Replacing side chains in a minibinder against an MmcQ/YjbR family protein

The starting design was a 63-residue helical minibinder that rested against its target, an MmcQ/YjbR family DNA-binding protein, mainly through its first and third helices. All structures and binding outcomes here were predicted from modeled complexes, not measured.

Target: MSDSDTLRELALALPHTSERSSYGTPRFRVKDKLFARLKEDGVTAAIRMNMDQREVFCAAEPEKYHYTPHYAGSPMVLVTLAAVSREEMENLLLEAWLFVAPKRVRDEFAATLAANATTQE

Starting design: SEERKREVRARLALQREARRLAKEGYSFSEIIEIVDEIAEEEGLPEEIVYRAIIFLAFIIVRQ

A model of the two together, with the target as the first chain:
Amino acid sequence: MSDSDTLRELALALPHTSERSSYGTPRFRVKDKLFARLKEDGVTAAIRMNMDQREVFCAAEPEKYHYTPHYAGSPMVLVTLAAVSREEMENLLLEAWLFVAPKRVRDEFAATLAANATTQE
Amino acid sequence: SEERKREVRARLALQREARRLAKEGYSFSEIIEIVDEIAEEEGLPEEIVYRAIIFLAFIIVRQ
Repeated sequence: MSDSDTLRELALALPHTSERSSYGTPRFRVKDKLFARLKEDGVTAAIRMNMDQREVFCAAEPEKYHYTPHYAGSPMVLVTLAAVSREEMENLLLEAWLFVAPKRVRDEFAATLAANATTQE
Repeated sequence: SEERKREVRARLALQREARRLAKEGYSFSEIIEIVDEIAEEEGLPEEIVYRAIIFLAFIIVRQ
């Protein structure tokens, strides 16, 4: 299961990603665009997610995903870290990164992944 | 909207199928052909297919 160290490790593994602590909590950005942050409670992450996908996830797995009225109009989901596996966290962070990364950065990463995946055939 | 939620579910289903095929030992190229066929049969948008392929590549590389 995941925790704040898992969140940091997996977020920083993505290209062009940096960490800044604002107001005492870690925030992760790709080219200055925020895609994930640790909440002040140390056990919840706010992660970028399409709002339609957020509704699907929150309905299907409310023990993992929720949001509050503060986030209702924002493309963010609150993730209970202890309820989410490392693999699930990787997938969530990749989605969030893809959501906000500049097109050139995203497409370069996609091309690298495809080339590497083909080499492993 | 209900239409966009359906698109989300379709993308997630495609990603699950691609992951399953990868675990069964299909190559990246073979899985892309299968994903493309499913997407064509179901009329899925190109962006949905693109995202599914990125996830597939990511899964294969991290293995």

The binder's helix 1 lay along target D52 to F57, while helix 3 met a largely hydrophobic surface including target L94, L98 and L113, bordered by acidic residues. From helix 2, binder F28 reached target A114, A117 and E121. Each design was compared with the parent sequence, the best one up to that point.

The first design carried F55->L/A57->F in helix 3, where F55 had touched target N91 and A57 target L113. The predicted consequence was weaker binding. L55 added target L94 and F57 added target A114, but binder F28 lost target A114 and A117. The new ring may have crowded its neighbor, though neither replacement was tested alone.

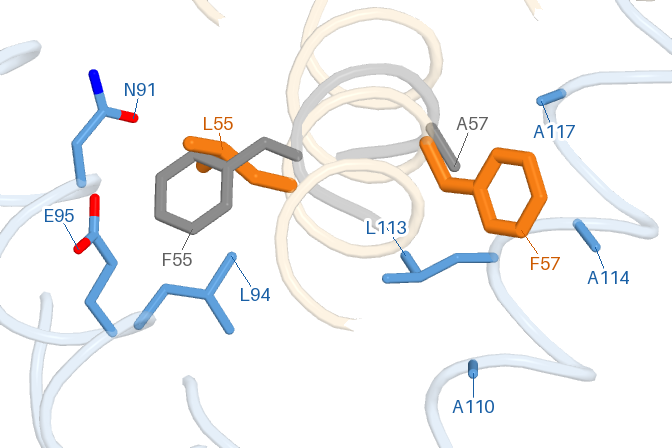
A57->F and F55->L near target N91, L94, L113 and A114, with old side chains gray, new ones orange and target residues blue. Here and below, any dashes link polar atoms that lie close in one sampled model; the discussion ignores those that don't recur across predictions.

R4->Y/Y50->T changed an arginine lying against target D52 and a tyrosine hydrogen-bonded to target D107. Carrying both, the binder was predicted to bind about as well as the parent sequence. Y4 touched target N50 and D52, while T50 made no steady contact. A gain may have offset a loss, or neither mattered much.

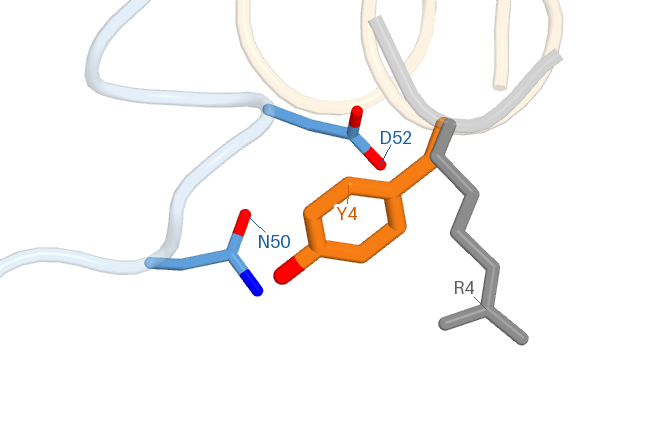
R4->Y beside target N50 and D52.

In F55->A/F58->E, the original rings had met target N91 (F55) and target E90, L94 and L113 (F58). Predicted affinity fell sharply. The complex could not be modeled reliably, but stripping two rings and putting an acid among leucines, near target E90, plausibly undermined the hydrophobic center.

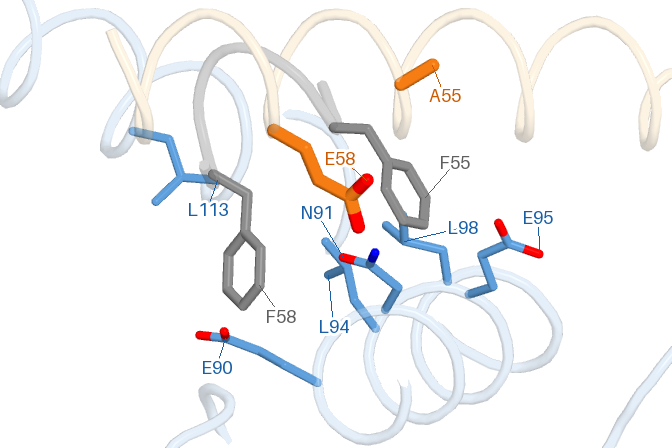
F58->E and F55->A with target E90, N91, L94 and L113.

L12->K/F58->P replaced that same F58 along with helix 1's L12, which had rested on target F57. The computed effect on binding was strongly negative, and no dependable pose emerged. Proline disrupts helices and lysine suits an aromatic surface less well than leucine, so either could have been responsible.

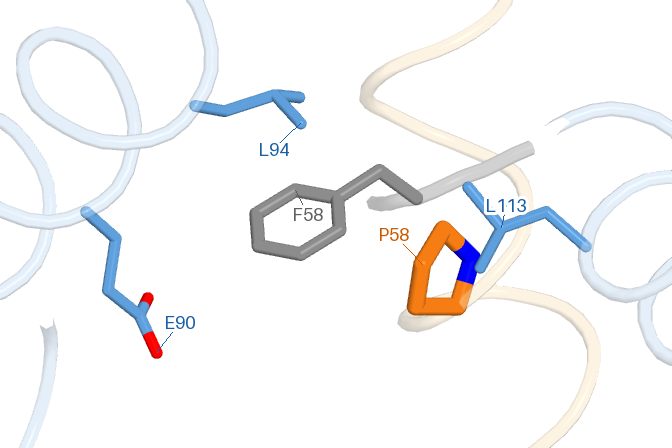
F58->P, overlaid on the earlier design's pose, with target E90, L94 and L113.

I60->A shortened a helix 3 side chain that had touched target A117. For predicted binding, it was highly detrimental, leaving the binder's placement uncertain. That small contact hardly explained so large a loss; the isoleucine may also have braced the binder's own fold.

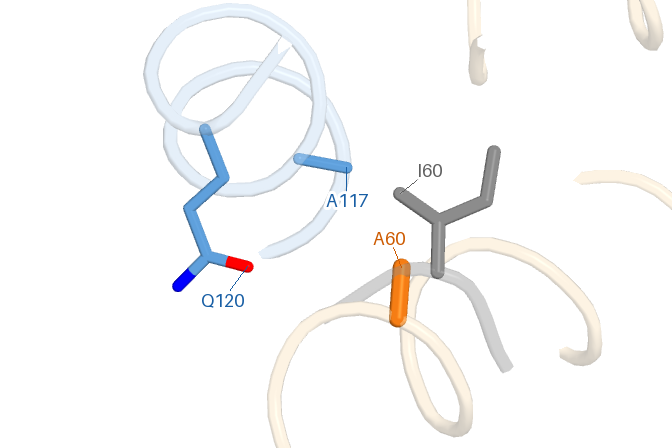
I60->A near target A117 and Q120.

E46->D/A57->L altered E46, which had no steady target contact, and the alanine facing target L113. The result was weaker predicted binding. D46 stayed clear of the target, while L57 reached target A114 and binder F28 again lost target A114 and A117. The repeat suggested that bulk at position 57 displaced F28.

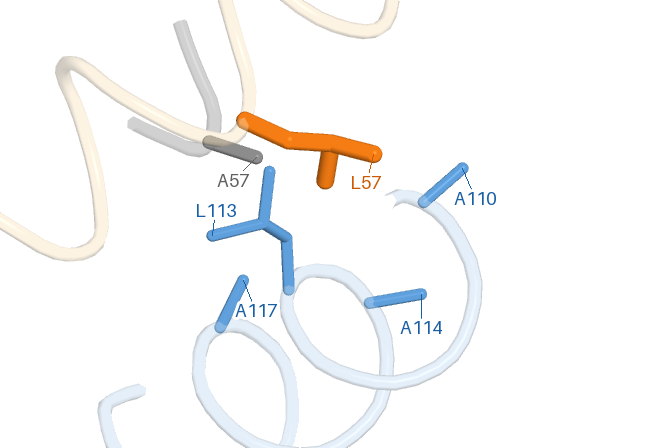
A57->L among target A110, L113, A114 and A117.

E47->Q removed a helix 3 charge that had made no lasting contact with the target. With it, the binder was expected to perform much like the parent sequence. Q47 found no partner either, which probably explained the indifference.

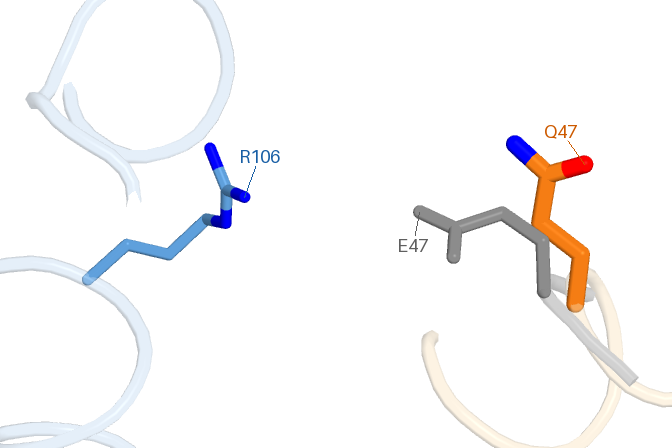
E47->Q with target R106.

I59->R changed another helix 3 residue without a steady target contact. It improved predicted affinity, and this design became the parent sequence. R59 formed salt bridges with target E87 and E90 and hydrogen bonds to target N91 and the E87 backbone, while binder F58 gained target L14 and F109. A long, positive side chain apparently reached an acidic rim that isoleucine could not use.

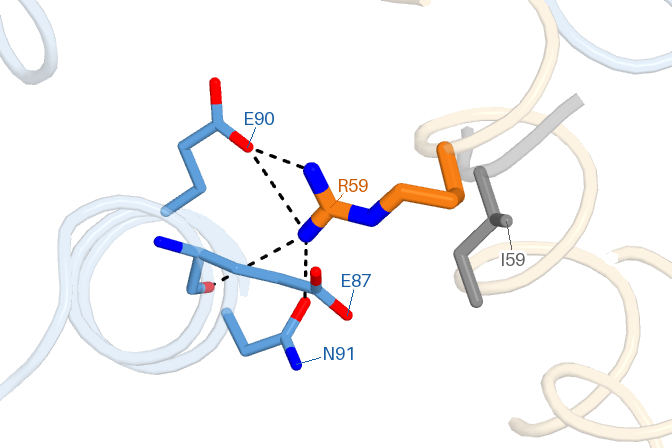
I59->R with target E87, E90 and N91.

Next came R11->Y/F55->W. In helix 1, R11 had made a hydrogen bond to target Q53 and a salt bridge to target E95; F55 by now touched target N91, L94, E95 and L98. The modeled effect on binding was positive, and both replacements entered the parent sequence. Y11 lay against target E95 and hydrogen-bonded to it, while W55 met target L94 and hydrogen-bonded to target N91, although R59 lost its bonds to target E87. Rings bearing a hydrogen-bond donor may have suited this partly polar surface, but the credit could not be divided.

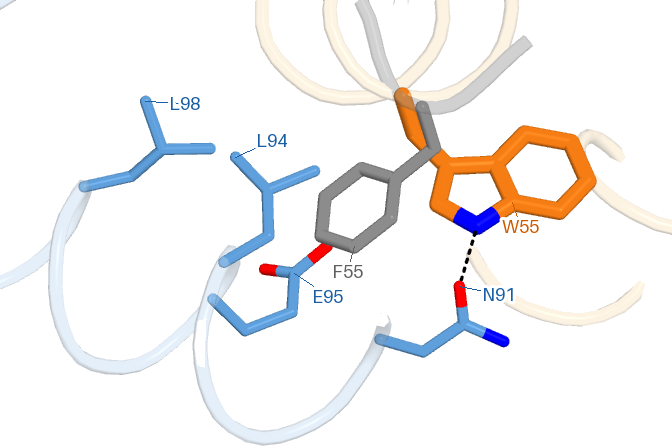
F55->W with target N91, L94, E95 and L98.

Y11->K/L12->M replaced the tyrosine bonded to target E95 and the leucine on target F57. For predicted binding, the pair was about neutral, and it was not kept. K11 formed a salt bridge with target E95 and M12 still met target F57, so each seemed to take over its predecessor's role.

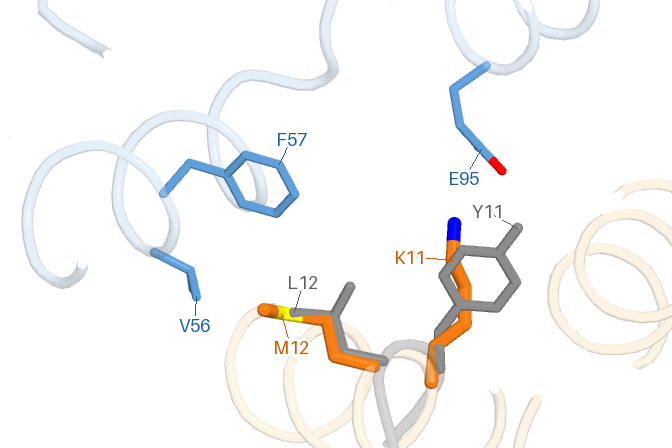
L12->M and Y11->K with target V56, F57 and E95.

R4->K/I54->V shortened the residue against target D52 and the helix 3 residue against target L98 and A110. The predicted consequence was stronger binding, and the parent sequence took on both. K4 and V54 kept the same partners, so their own contacts did not explain the gain. Elsewhere, binder V8 reached target D52, and binder Y50 and R51 gained hydrogen bonds to target R106 and Q53, respectively. One or both smaller side chains may have let the helices settle closer.

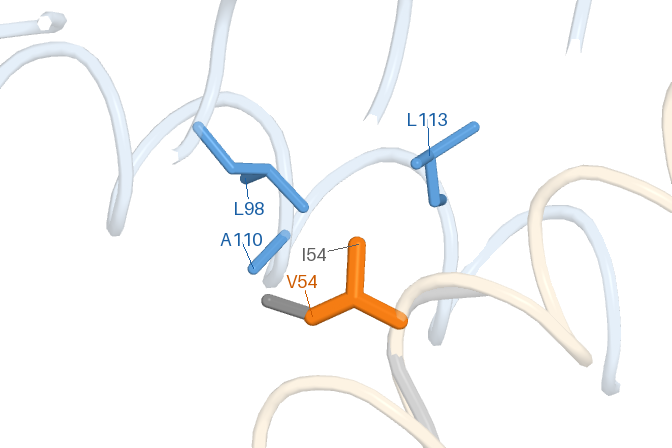
I54->V with target L98, A110 and L113.

L12->V/A57->L changed the residues facing target F57 and L113, respectively. Carrying them, the binder was predicted to be far weaker than the parent sequence. V12 still touched target F57, while L57 added target A114 and binder F28 once more lost target A114 and A117. Crowding was again likely, and the shorter valine may have contributed.

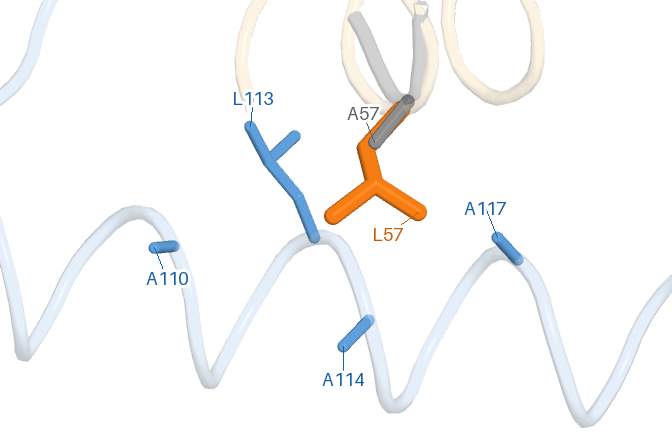
A57->L with target A110, L113, A114 and A117.

A57->Y changed only the alanine against target L113. It greatly weakened predicted affinity, and no convincing pose was found. With no second replacement involved, this was the clearest sign that position 57 had little room.

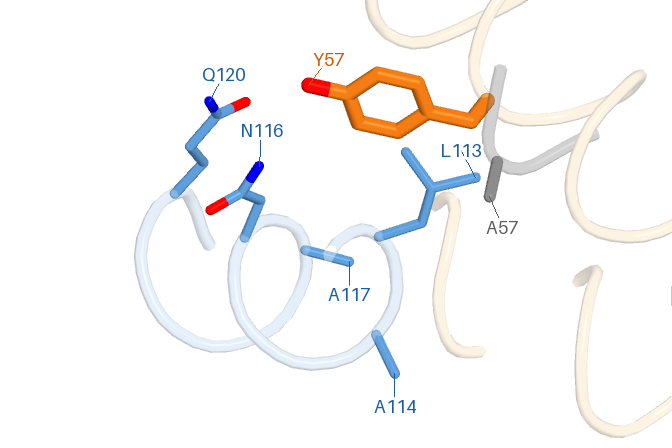
A57->Y near target L113, A114, N116 and A117.

S29->K/A57->Y paired that replacement with one in helix 2, where S29 only grazed target E121. The computed effect on binding was strongly negative. K29 formed a salt bridge with target E121 and Y57 hydrogen-bonded to target N116, but binder F28 lost target A114, V54 lost target A110, and Y50 lost its hydrogen bond to target R106. The new polar contacts apparently could not compensate for a disturbed fit.

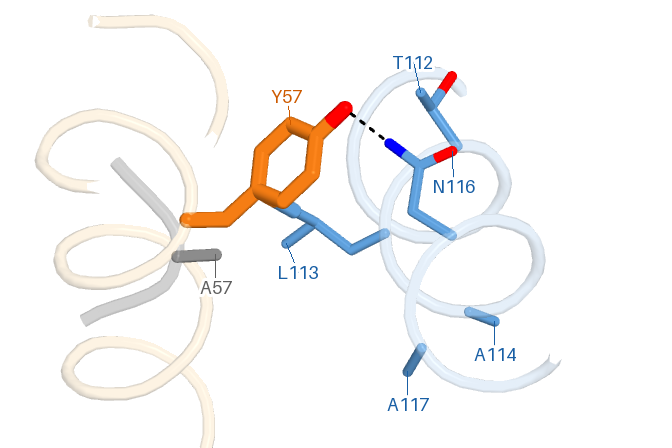
A57->Y with target T112, L113, A114, N116 and A117.

V8->R/Y50->D replaced a helix 1 valine nestled against target D52, Q53 and V56, and a tyrosine that now touched target R106 and A110 and hydrogen-bonded to target R106 and D107. For predicted binding, the pair was very damaging, and the pose was unreliable. Arginine may have been too large for the valine's site, and aspartate may have been repelled by target D107.

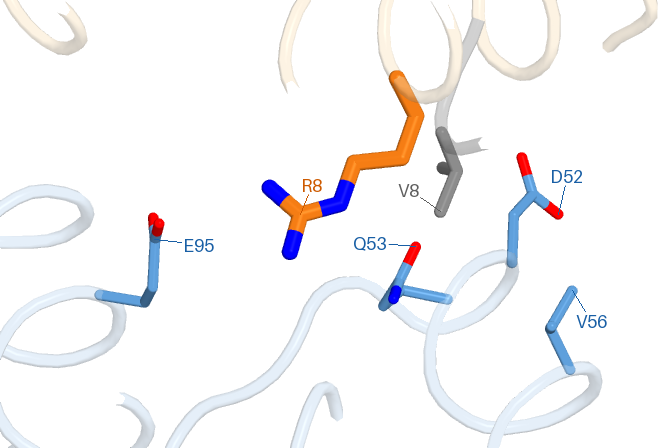
V8->R with target D52, Q53, V56 and E95.

Y50->E replaced that tyrosine alone, at its site by target R106, D107 and A110. The consequence was much weaker predicted binding. E50 made no steady contact, and binder E47 lost a salt bridge it had acquired with target R106. Since threonine had been tolerated in an earlier paired design, the negative charge near target D107 probably mattered, perhaps along with the loss of the ring's since-expanded contacts.

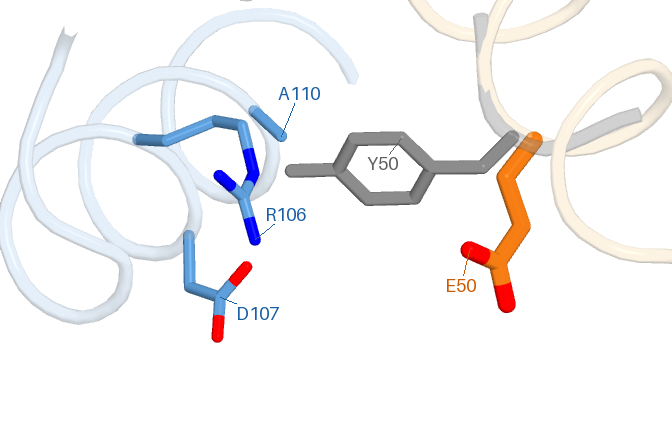
Y50->E with target R106, D107 and A110.

The best design overall carried R4->K/R11->Y/I54->V/F55->W/I59->R. It was predicted to bind far better than the starting design, with a confidently modeled interface.

Final design: SEEKKREVRAYLALQREARRLAKEGYSFSEIIEIVDEIAEEEGLPEEIVYRAIVWLAFRIVRQ

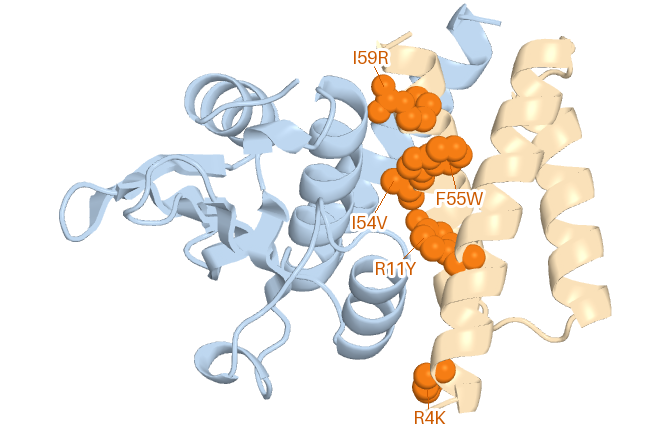
The whole final complex, with the target pale blue, the binder pale orange and the side chains that differ from the start as orange spheres.

The predictions favored a snug hydrophobic center on the binder's helix 3: F58 against target L94, F109 and L113, I60 and V61 by target A117, and a small alanine at 57 that left room for binder F28. V54 by target L98 and W55 by target N91 and L94 also suited it, though each arrived in a pair. Around that center, they favored arginine at binder position 59 for the target's acidic rim, and tyrosine at 50 for target R106 and D107. On helix 1, the favored designs kept compact V8, had leucine or methionine at 12 against target F57, and placed a hydrogen-bond donor or positive charge at 11 for target E95. The predictions argued against bulk at 57, acids at 50, shortening I60 and, on evidence from paired replacements only, giving up the ring at 58. Added contacts were a poor guide when they cost neighboring residues theirs.